Student: What surface does this minibinder cover on its target, the flagellar protein FliT from Cohnella?

Tutor: A long, mostly helical face mixing hydrophobic and polar side chains, against which the binder lays its first helix. The structures and outcomes we discuss are all computed, and none is measured.

Student: Here is the target: MNQDGQSLKQFIMQLSATSEQILSLDLEEEDDISRLEALQLEQEVLKQQIESLMLTSDVSHTDIQDLLHDAYYSEVKVNQKLTLFKEFISDHLSKVQEGSRMKNAYHQAYSQAEGYFVDNKK

And here is the starting binder: SDREAIEVIRRELAALRSIITQINLEEELRQELDPGGPDGERTEETRERYREALEEKDAVERKLEALAEE

In silico complex, binder last:
């Protein structure tokens, strides 16, 4: 395997590693939102490097297929995590608005609102 | 409490921006796994997710603007 093929494999593994780092984030933490953005910028650079080496390298698809597969499925998990977080935030907004209507809150959905909004509402 | 809602909506917007970015990466990885694949169904599904995320982001931005104006 030549130098370009080894570099290509390393960049694909780095792409998977950055996806793993995103999966380890707690997106409720403000610092981790900034970390997410930094990791995404790193992935953009890696993507461009991979694209360039794919065009100029004669590496066999068999040689990198398992690495691409791992990177792809890590990215699928990242998108699932981000989608769940967005849905969680949307649901949290509904509870914030219901909390403003206090009569309804202690009648039916009382326990739903307890975790998030009390912690943020000092 | 509009201020509390604004903060939550800003986080929702950040999540949507991140989703849009990561959908592009997912699509590119899918294409590299199957560069000769004639079946665009999976690519079409990803493009639809991208379009929907953009539309949702635009809607959330308008909601944020309306609440910020009070």
């Amino acid at each position: 395997m030549n130098q370009d093929g080894q570099s290509l494999k390393q960049f694909i593994m780095q792409l998977s590693a950055t996806s793993e780092q995103i999966l380890s984030l707690d997106l409720e933490e403000e610092d981790d939102i900034s970390r997410l953005e930094a990791l995404q910028l790193e992935q953009e650079v890696l993507k461009q490097q991979i694209e360039s080496l794919m065009l100029t390298s004669d590496v066999s698809h068999t040689d990198i297929q398992d690495l691409l597969h791992d990177a792809y499925y890590s990215e699928v998990k990242v998108n699932q995590k981000l989608t769940l977080f967005k849905e969680f935030i949307s649901d949290h907004l509904s509870k914030v608005q219901e909390g403003s209507r206090m009569k309804n809150a202690y009648h039916q959905a009382y326990s739903q609102a307890e975790g998030y909004f009390v912690d943020n509402k000092k | 409490s509009d201020r509390e809602a604004i903060e939550v909506i800003r986080r929702e917007l950040a999540a949507l921006r991140s989703i849009i970015t990561q959908i592009n990466l997912e699509e590119e990885l899918r294409q590299e796994l199957d560069p000769g694949g004639p079946d665009g169904e999976r690519t079409e599904e990803t493009r639809e997710r991208y379009r929907e995320a953009l539309e949702e982001k635009d809607a959330v931005e308008r909601k944020l603007e309306a609440l910020a104006e009070e």

Tutor: Mutations always belong to the binder, and the residues they contact belong to the target. Each variant is compared with the baseline, the best design so far.

Student: What about S1T with V8K? Binder S1 has no lasting contact, while V8 rests on H92 and L93.

Tutor: The pair ranks far lower. T1 stays free, and K8 hydrogen-bonds to H92 while still touching L93. A charge beside that leucine may be costly, though neither mutation is tested alone.

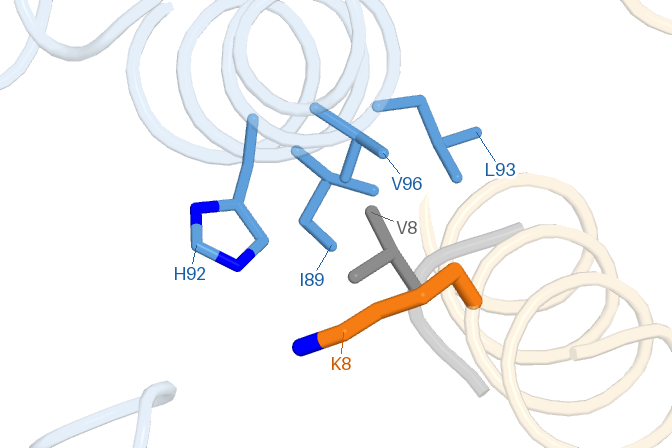
V8K near target H92 and L93, with the old side chain gray, the new one orange and target residues blue. Here and below, any dashes link polar atoms that lie close in one sampled model; the description keeps to bonds found in a majority of the models.

Student: And S18A with L33I? The serine hydrogen-bonds to Q40, and the leucine lies against L68, H69 and Y72.

Tutor: This variant outperforms in silico and becomes the baseline. A18 keeps a backbone hydrogen bond to Q40 and adds packing against L36 and L82, while I33 retains the leucine's partners. Alanine plausibly suits that hydrophobic spot, but the credit belongs to the pair.

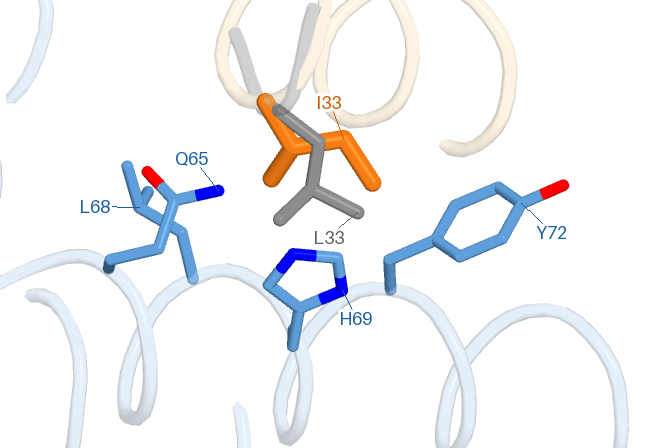
L33I beside target L68, H69 and Y72.

Student: Binder A5 only grazes L93. What does A5V do?

Tutor: The ranking hardly moves. Valine brushes L93 and V96, probably too lightly to matter.

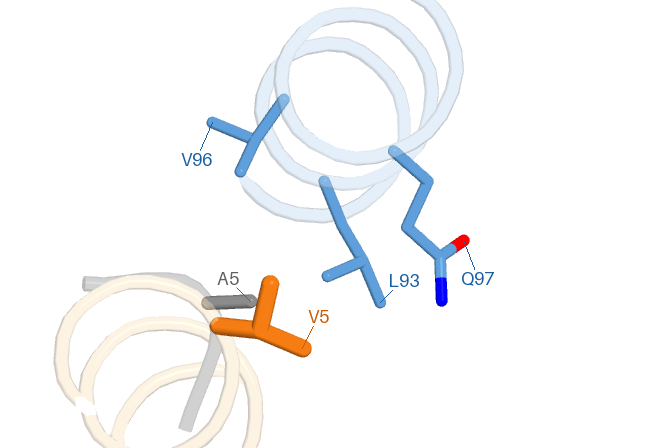
A5V near target L93 and V96.

Student: How about I33N, where the isoleucine meets L68, H69 and Y72?

Tutor: It comes out about level. Asparagine loses Y72 but still touches L68 and hydrogen-bonds to the backbone of L68 and H69, which may compensate.

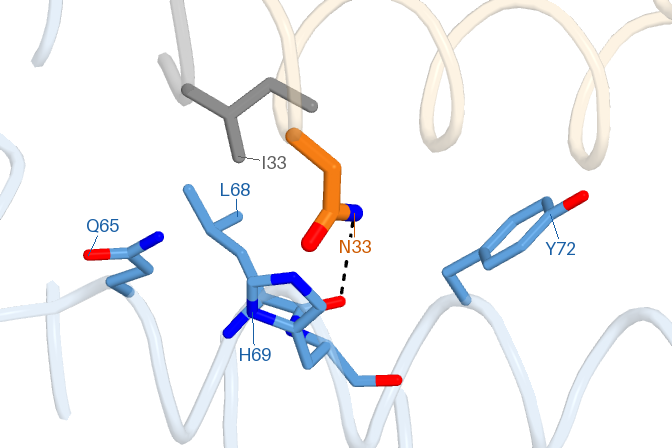
I33N with target L68, H69 and Y72.

Student: Binder I9 leans on L93. What happens with I9E?

Tutor: The calculation has no real preference. Glutamate also reaches L93, suggesting this contact doesn't require a hydrophobic residue.

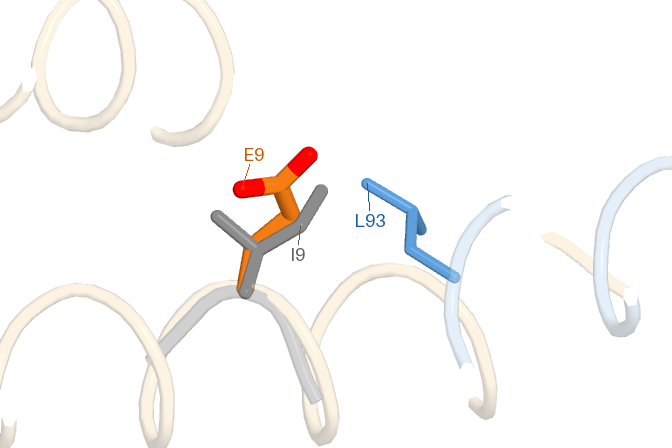
I9E next to target L93.

Student: And E12Q with R42K? Binder E12 contacts K86 and I89 and hydrogen-bonds to S90, while R42 skims Y72.

Tutor: Again there is little change. Q12 keeps I89 and the bond to S90, and K42 has no stable partner. The charge at position 12 seems dispensable.

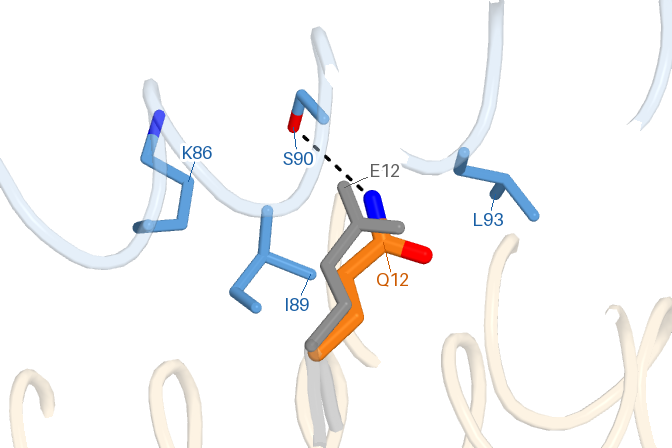
E12Q among target K86, I89 and S90.

Student: Binder L16 sits against K86. How does L16W fare?

Tutor: It ranks lower. Tryptophan still meets K86, but binder E56 loses its salt bridge to that lysine, and binder E32 leaves L68. The bulky ring may disturb the fit around K86.

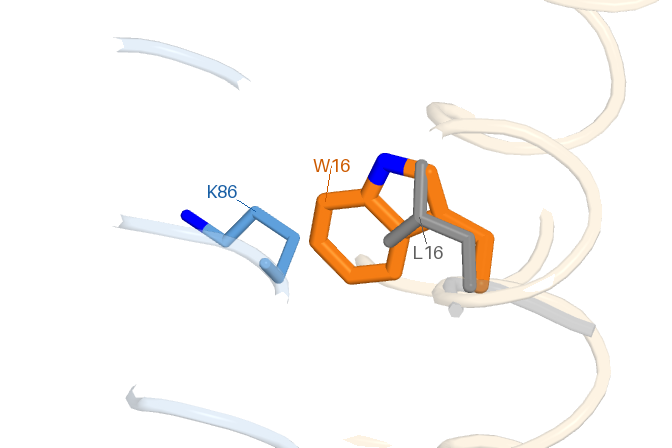
L16W beside target K86.

Student: And L16R, replacing the same leucine against K86?

Tutor: That is strongly disfavored by the calculation, which finds no reliable placement for the binder. Arginine would put a long, positive side chain beside a lysine, so both size and repulsion may contribute.

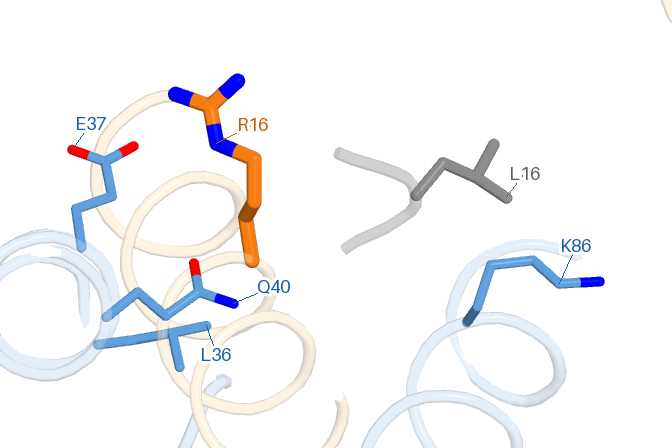
L16R laid onto the earlier design's pose, with target L36, E37, Q40 and K86.

Student: What about A18L? The alanine touches L36 and L82, and its backbone bonds to Q40.

Tutor: It underperforms by a wide margin in silico. The binder adopts a different pose, with L18 making no lasting contact. The original site probably lacks room for leucine.

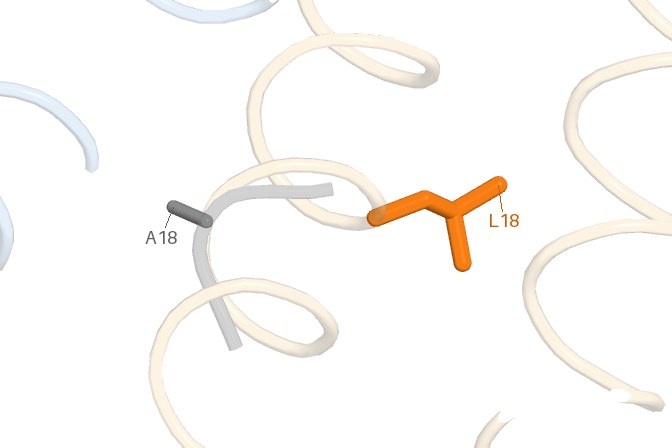
A18L, with the old binder laid onto the new pose and no target residue close enough to draw.

Student: And E4M with E26L? Binder E4 touches V96, while E26 lies on Y72 and V76 and hydrogen-bonds to N79.

Tutor: Together they are computed to be highly unfavorable. M4 loses V96. L26 contacts Y72, E75, V76 and N79, but its side chain cannot hydrogen-bond, and binder Q22 also loses its bond to N79. Leucine may suit this partly polar patch poorly, though the two mutations aren't separated.

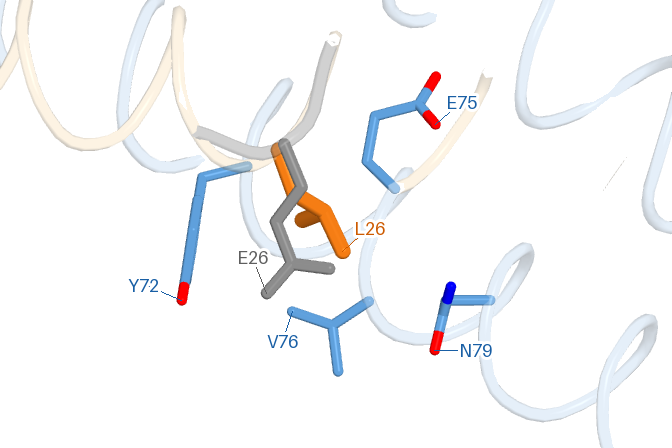
E26L with target Y72, E75, V76 and N79.

Student: How about A15Q with I33T? The alanine faces F85 and K86, and the isoleucine L68, H69 and Y72.

Tutor: This combination ranks lower. Q15 adds packing and a hydrogen bond to L82's backbone, while T33 loses Y72. Since I33N loses Y72 harmlessly, a polar amide in hydrophobic surroundings at 15 is a plausible but unproven cause.

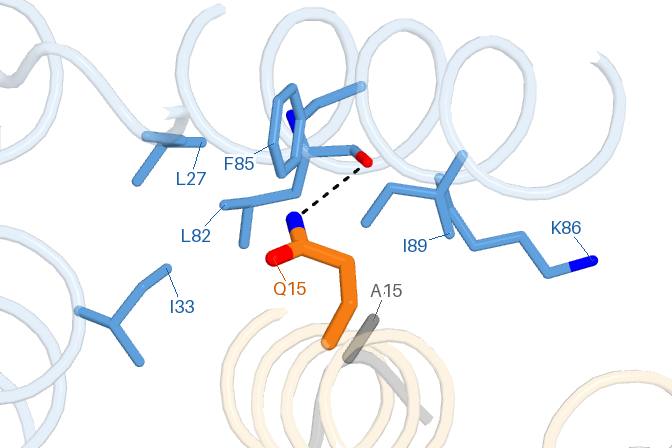
A15Q near target L82, F85 and K86.

Student: What does R42V do to the loop arginine that skims Y72?

Tutor: The standing is much the same. Valine makes no persistent contact, and the arginine's was probably too faint to miss.

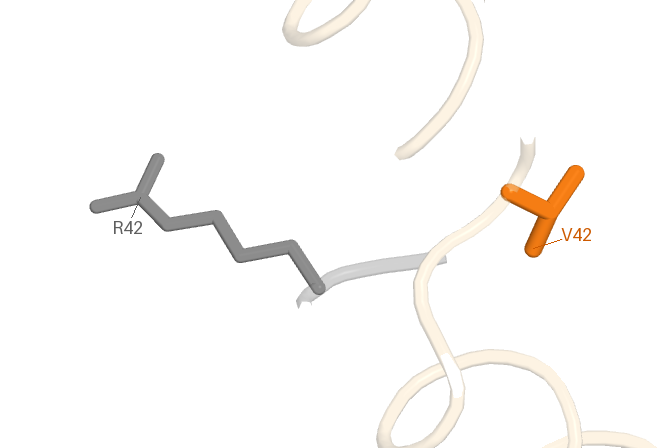
R42V, with the old binder laid onto the new pose and no target residue close enough to draw.

Student: And E4Y with R42Q, where the old residues touch V96 and, faintly, Y72?

Tutor: The result is roughly a tie. Y4 keeps V96 and hydrogen-bonds to H92, while Q42 stays off the target. Both positions look peripheral.

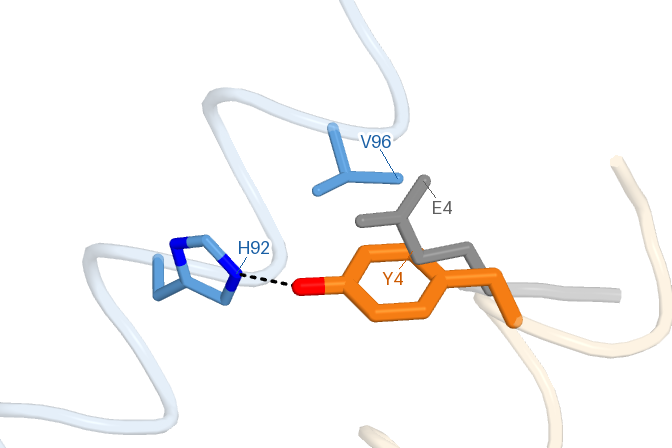
E4Y beside target H92 and V96.

Student: Binder Q22 hydrogen-bonds to Q40, Q43, E75 and, through its backbone, N79, and it touches V78 and L82. What about Q22S?

Tutor: It is favored by the calculation and becomes the baseline. Serine keeps only the bond to E75. Elsewhere, binder I19 and R49 gain hydrogen bonds to N79 as binder E26 loses its own, and I19 reaches T83. The smaller side chain may let the helix settle more comfortably.

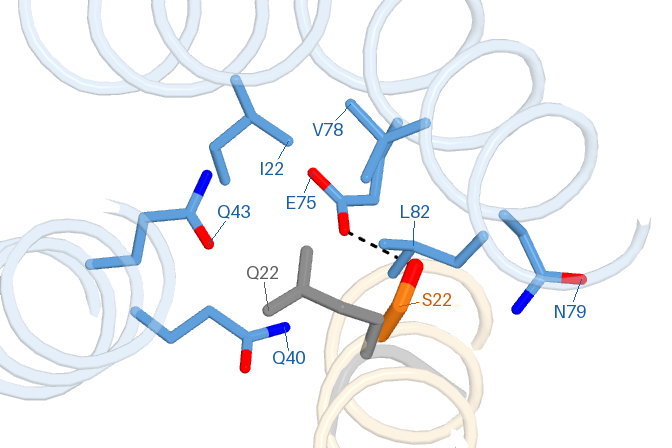
Q22S among target Q40, Q43, E75 and N79.

Student: How does A15I fare, at the alanine against F85 and K86?

Tutor: It ranks about the same. Isoleucine additionally reaches the target's I33, L82 and I89, but binder I19 loses T83 and binder R11 its bond to L27. Gains and losses may cancel.

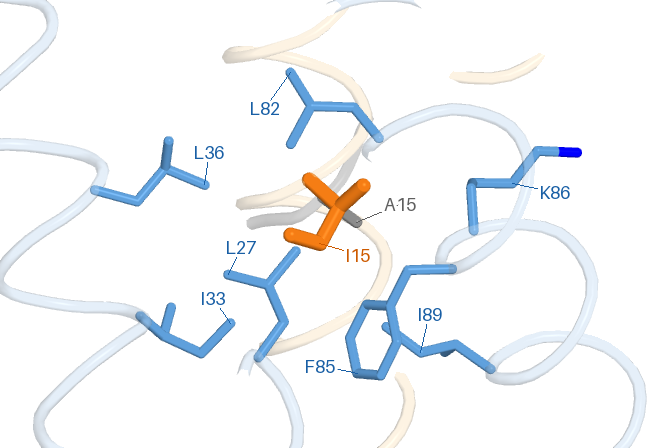
A15I with target I33, L82, F85, K86 and I89.

Student: And R10Y with E26L? Binder R10 has no regular partner, and E26 now rests on Y72 and V76.

Tutor: The variant underperforms in silico. Y10 stays free, L26 again adds E75 and N79, and binder I19's bond to N79 and R11's salt bridge to E30 disappear. Both E26L variants fall, which casts suspicion on the leucine without isolating it. This baseline already lacks E26's bond to N79, so losing it cannot explain both.

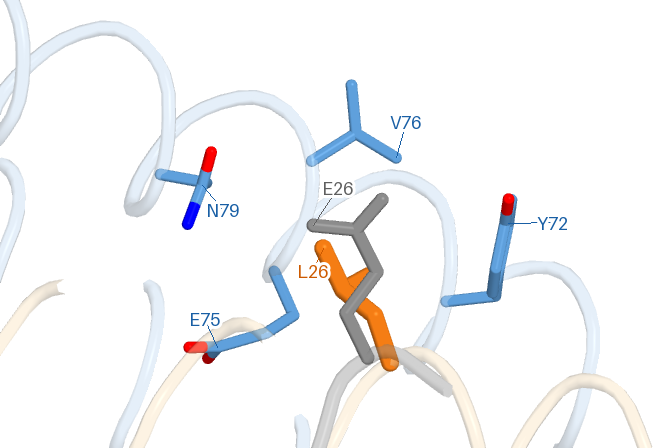
E26L against target Y72, E75, V76 and N79.

Student: What about I9A with R11D? Binder I9 touches L93, while R11 forms a salt bridge with E30 and bonds to the backbone of L27 and E28.

Tutor: The effect is about neutral. A9 loses contact, and D11 gives up those polar links and touches I89. The arginine's bonds, perhaps exposed to water, appear to add little.

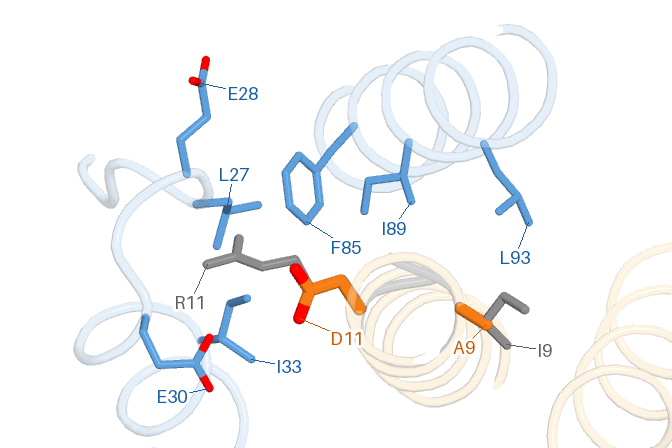
R11D and I9A with target L27, E28, E30, I89 and L93.

Student: And E4D, shortening the glutamate that touches V96?

Tutor: The ranking holds steady. Aspartate no longer reaches V96, so that contact seems unnecessary.

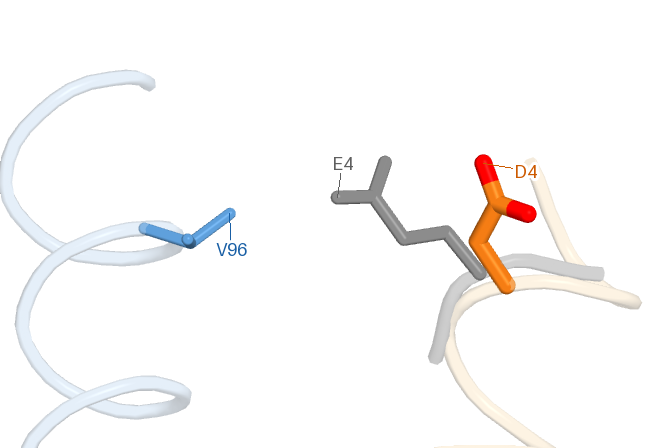
E4D near target V96.

Student: Binder E32 lies against M54 and L68. What does E32D do?

Tutor: It leaves the ranking essentially unchanged. D32 keeps both and forms a salt bridge with K47, while binder E28 loses its bridge to that lysine, probably an even trade.

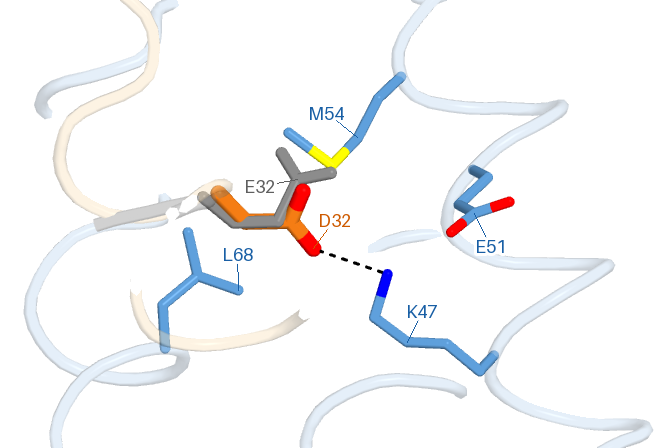
E32D with target K47, M54 and L68.

Student: Which design comes out best overall?

Tutor: The one carrying S18A, L33I and Q22S, which ranks higher than the start and has a confidently predicted interface: SDREAIEVIRRELAALRAIITSINLEEELRQEIDPGGPDGERTEETRERYREALEEKDAVERKLEALAEE

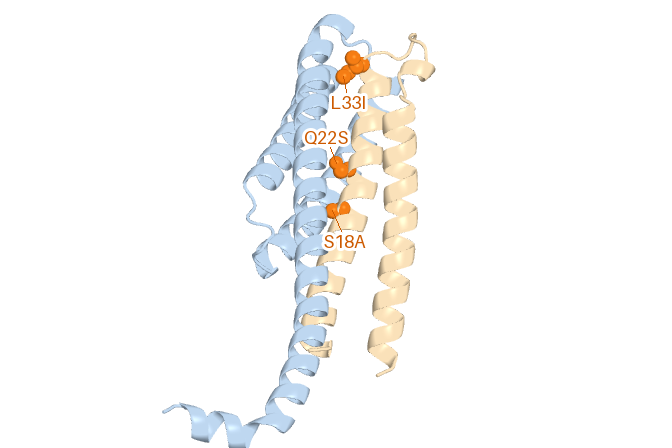
The final complex, with the target pale blue, the binder pale orange and side chains that differ from the start as orange spheres.

Student: So what does this target want from a binder?

Tutor: The predictions favor a long helix with small residues at its middle: alanine at 18 against L36 and L82, and serine at 22 bonding to E75. Hydrophobic residues line the rest of the binder's face, with V8 on H92 and L93, alanine or isoleucine at 15 on F85, L16 and I19 around K86, and L25 and L29 on the target's L15, although I19, L25 and L29 are never varied. Position 33 takes isoleucine or asparagine, and positions 4, 5, 9, 11, 12, 32 and 42 tolerate at least some substitutions.

The calculations argue against leucine at 18 and against tryptophan or arginine at 16. Less certainly, because these appear only in pairs, they discourage lysine at 8, glutamine at 15 and leucine in place of the binder's E26. Here, additional contacts alone do not reliably improve predicted binding.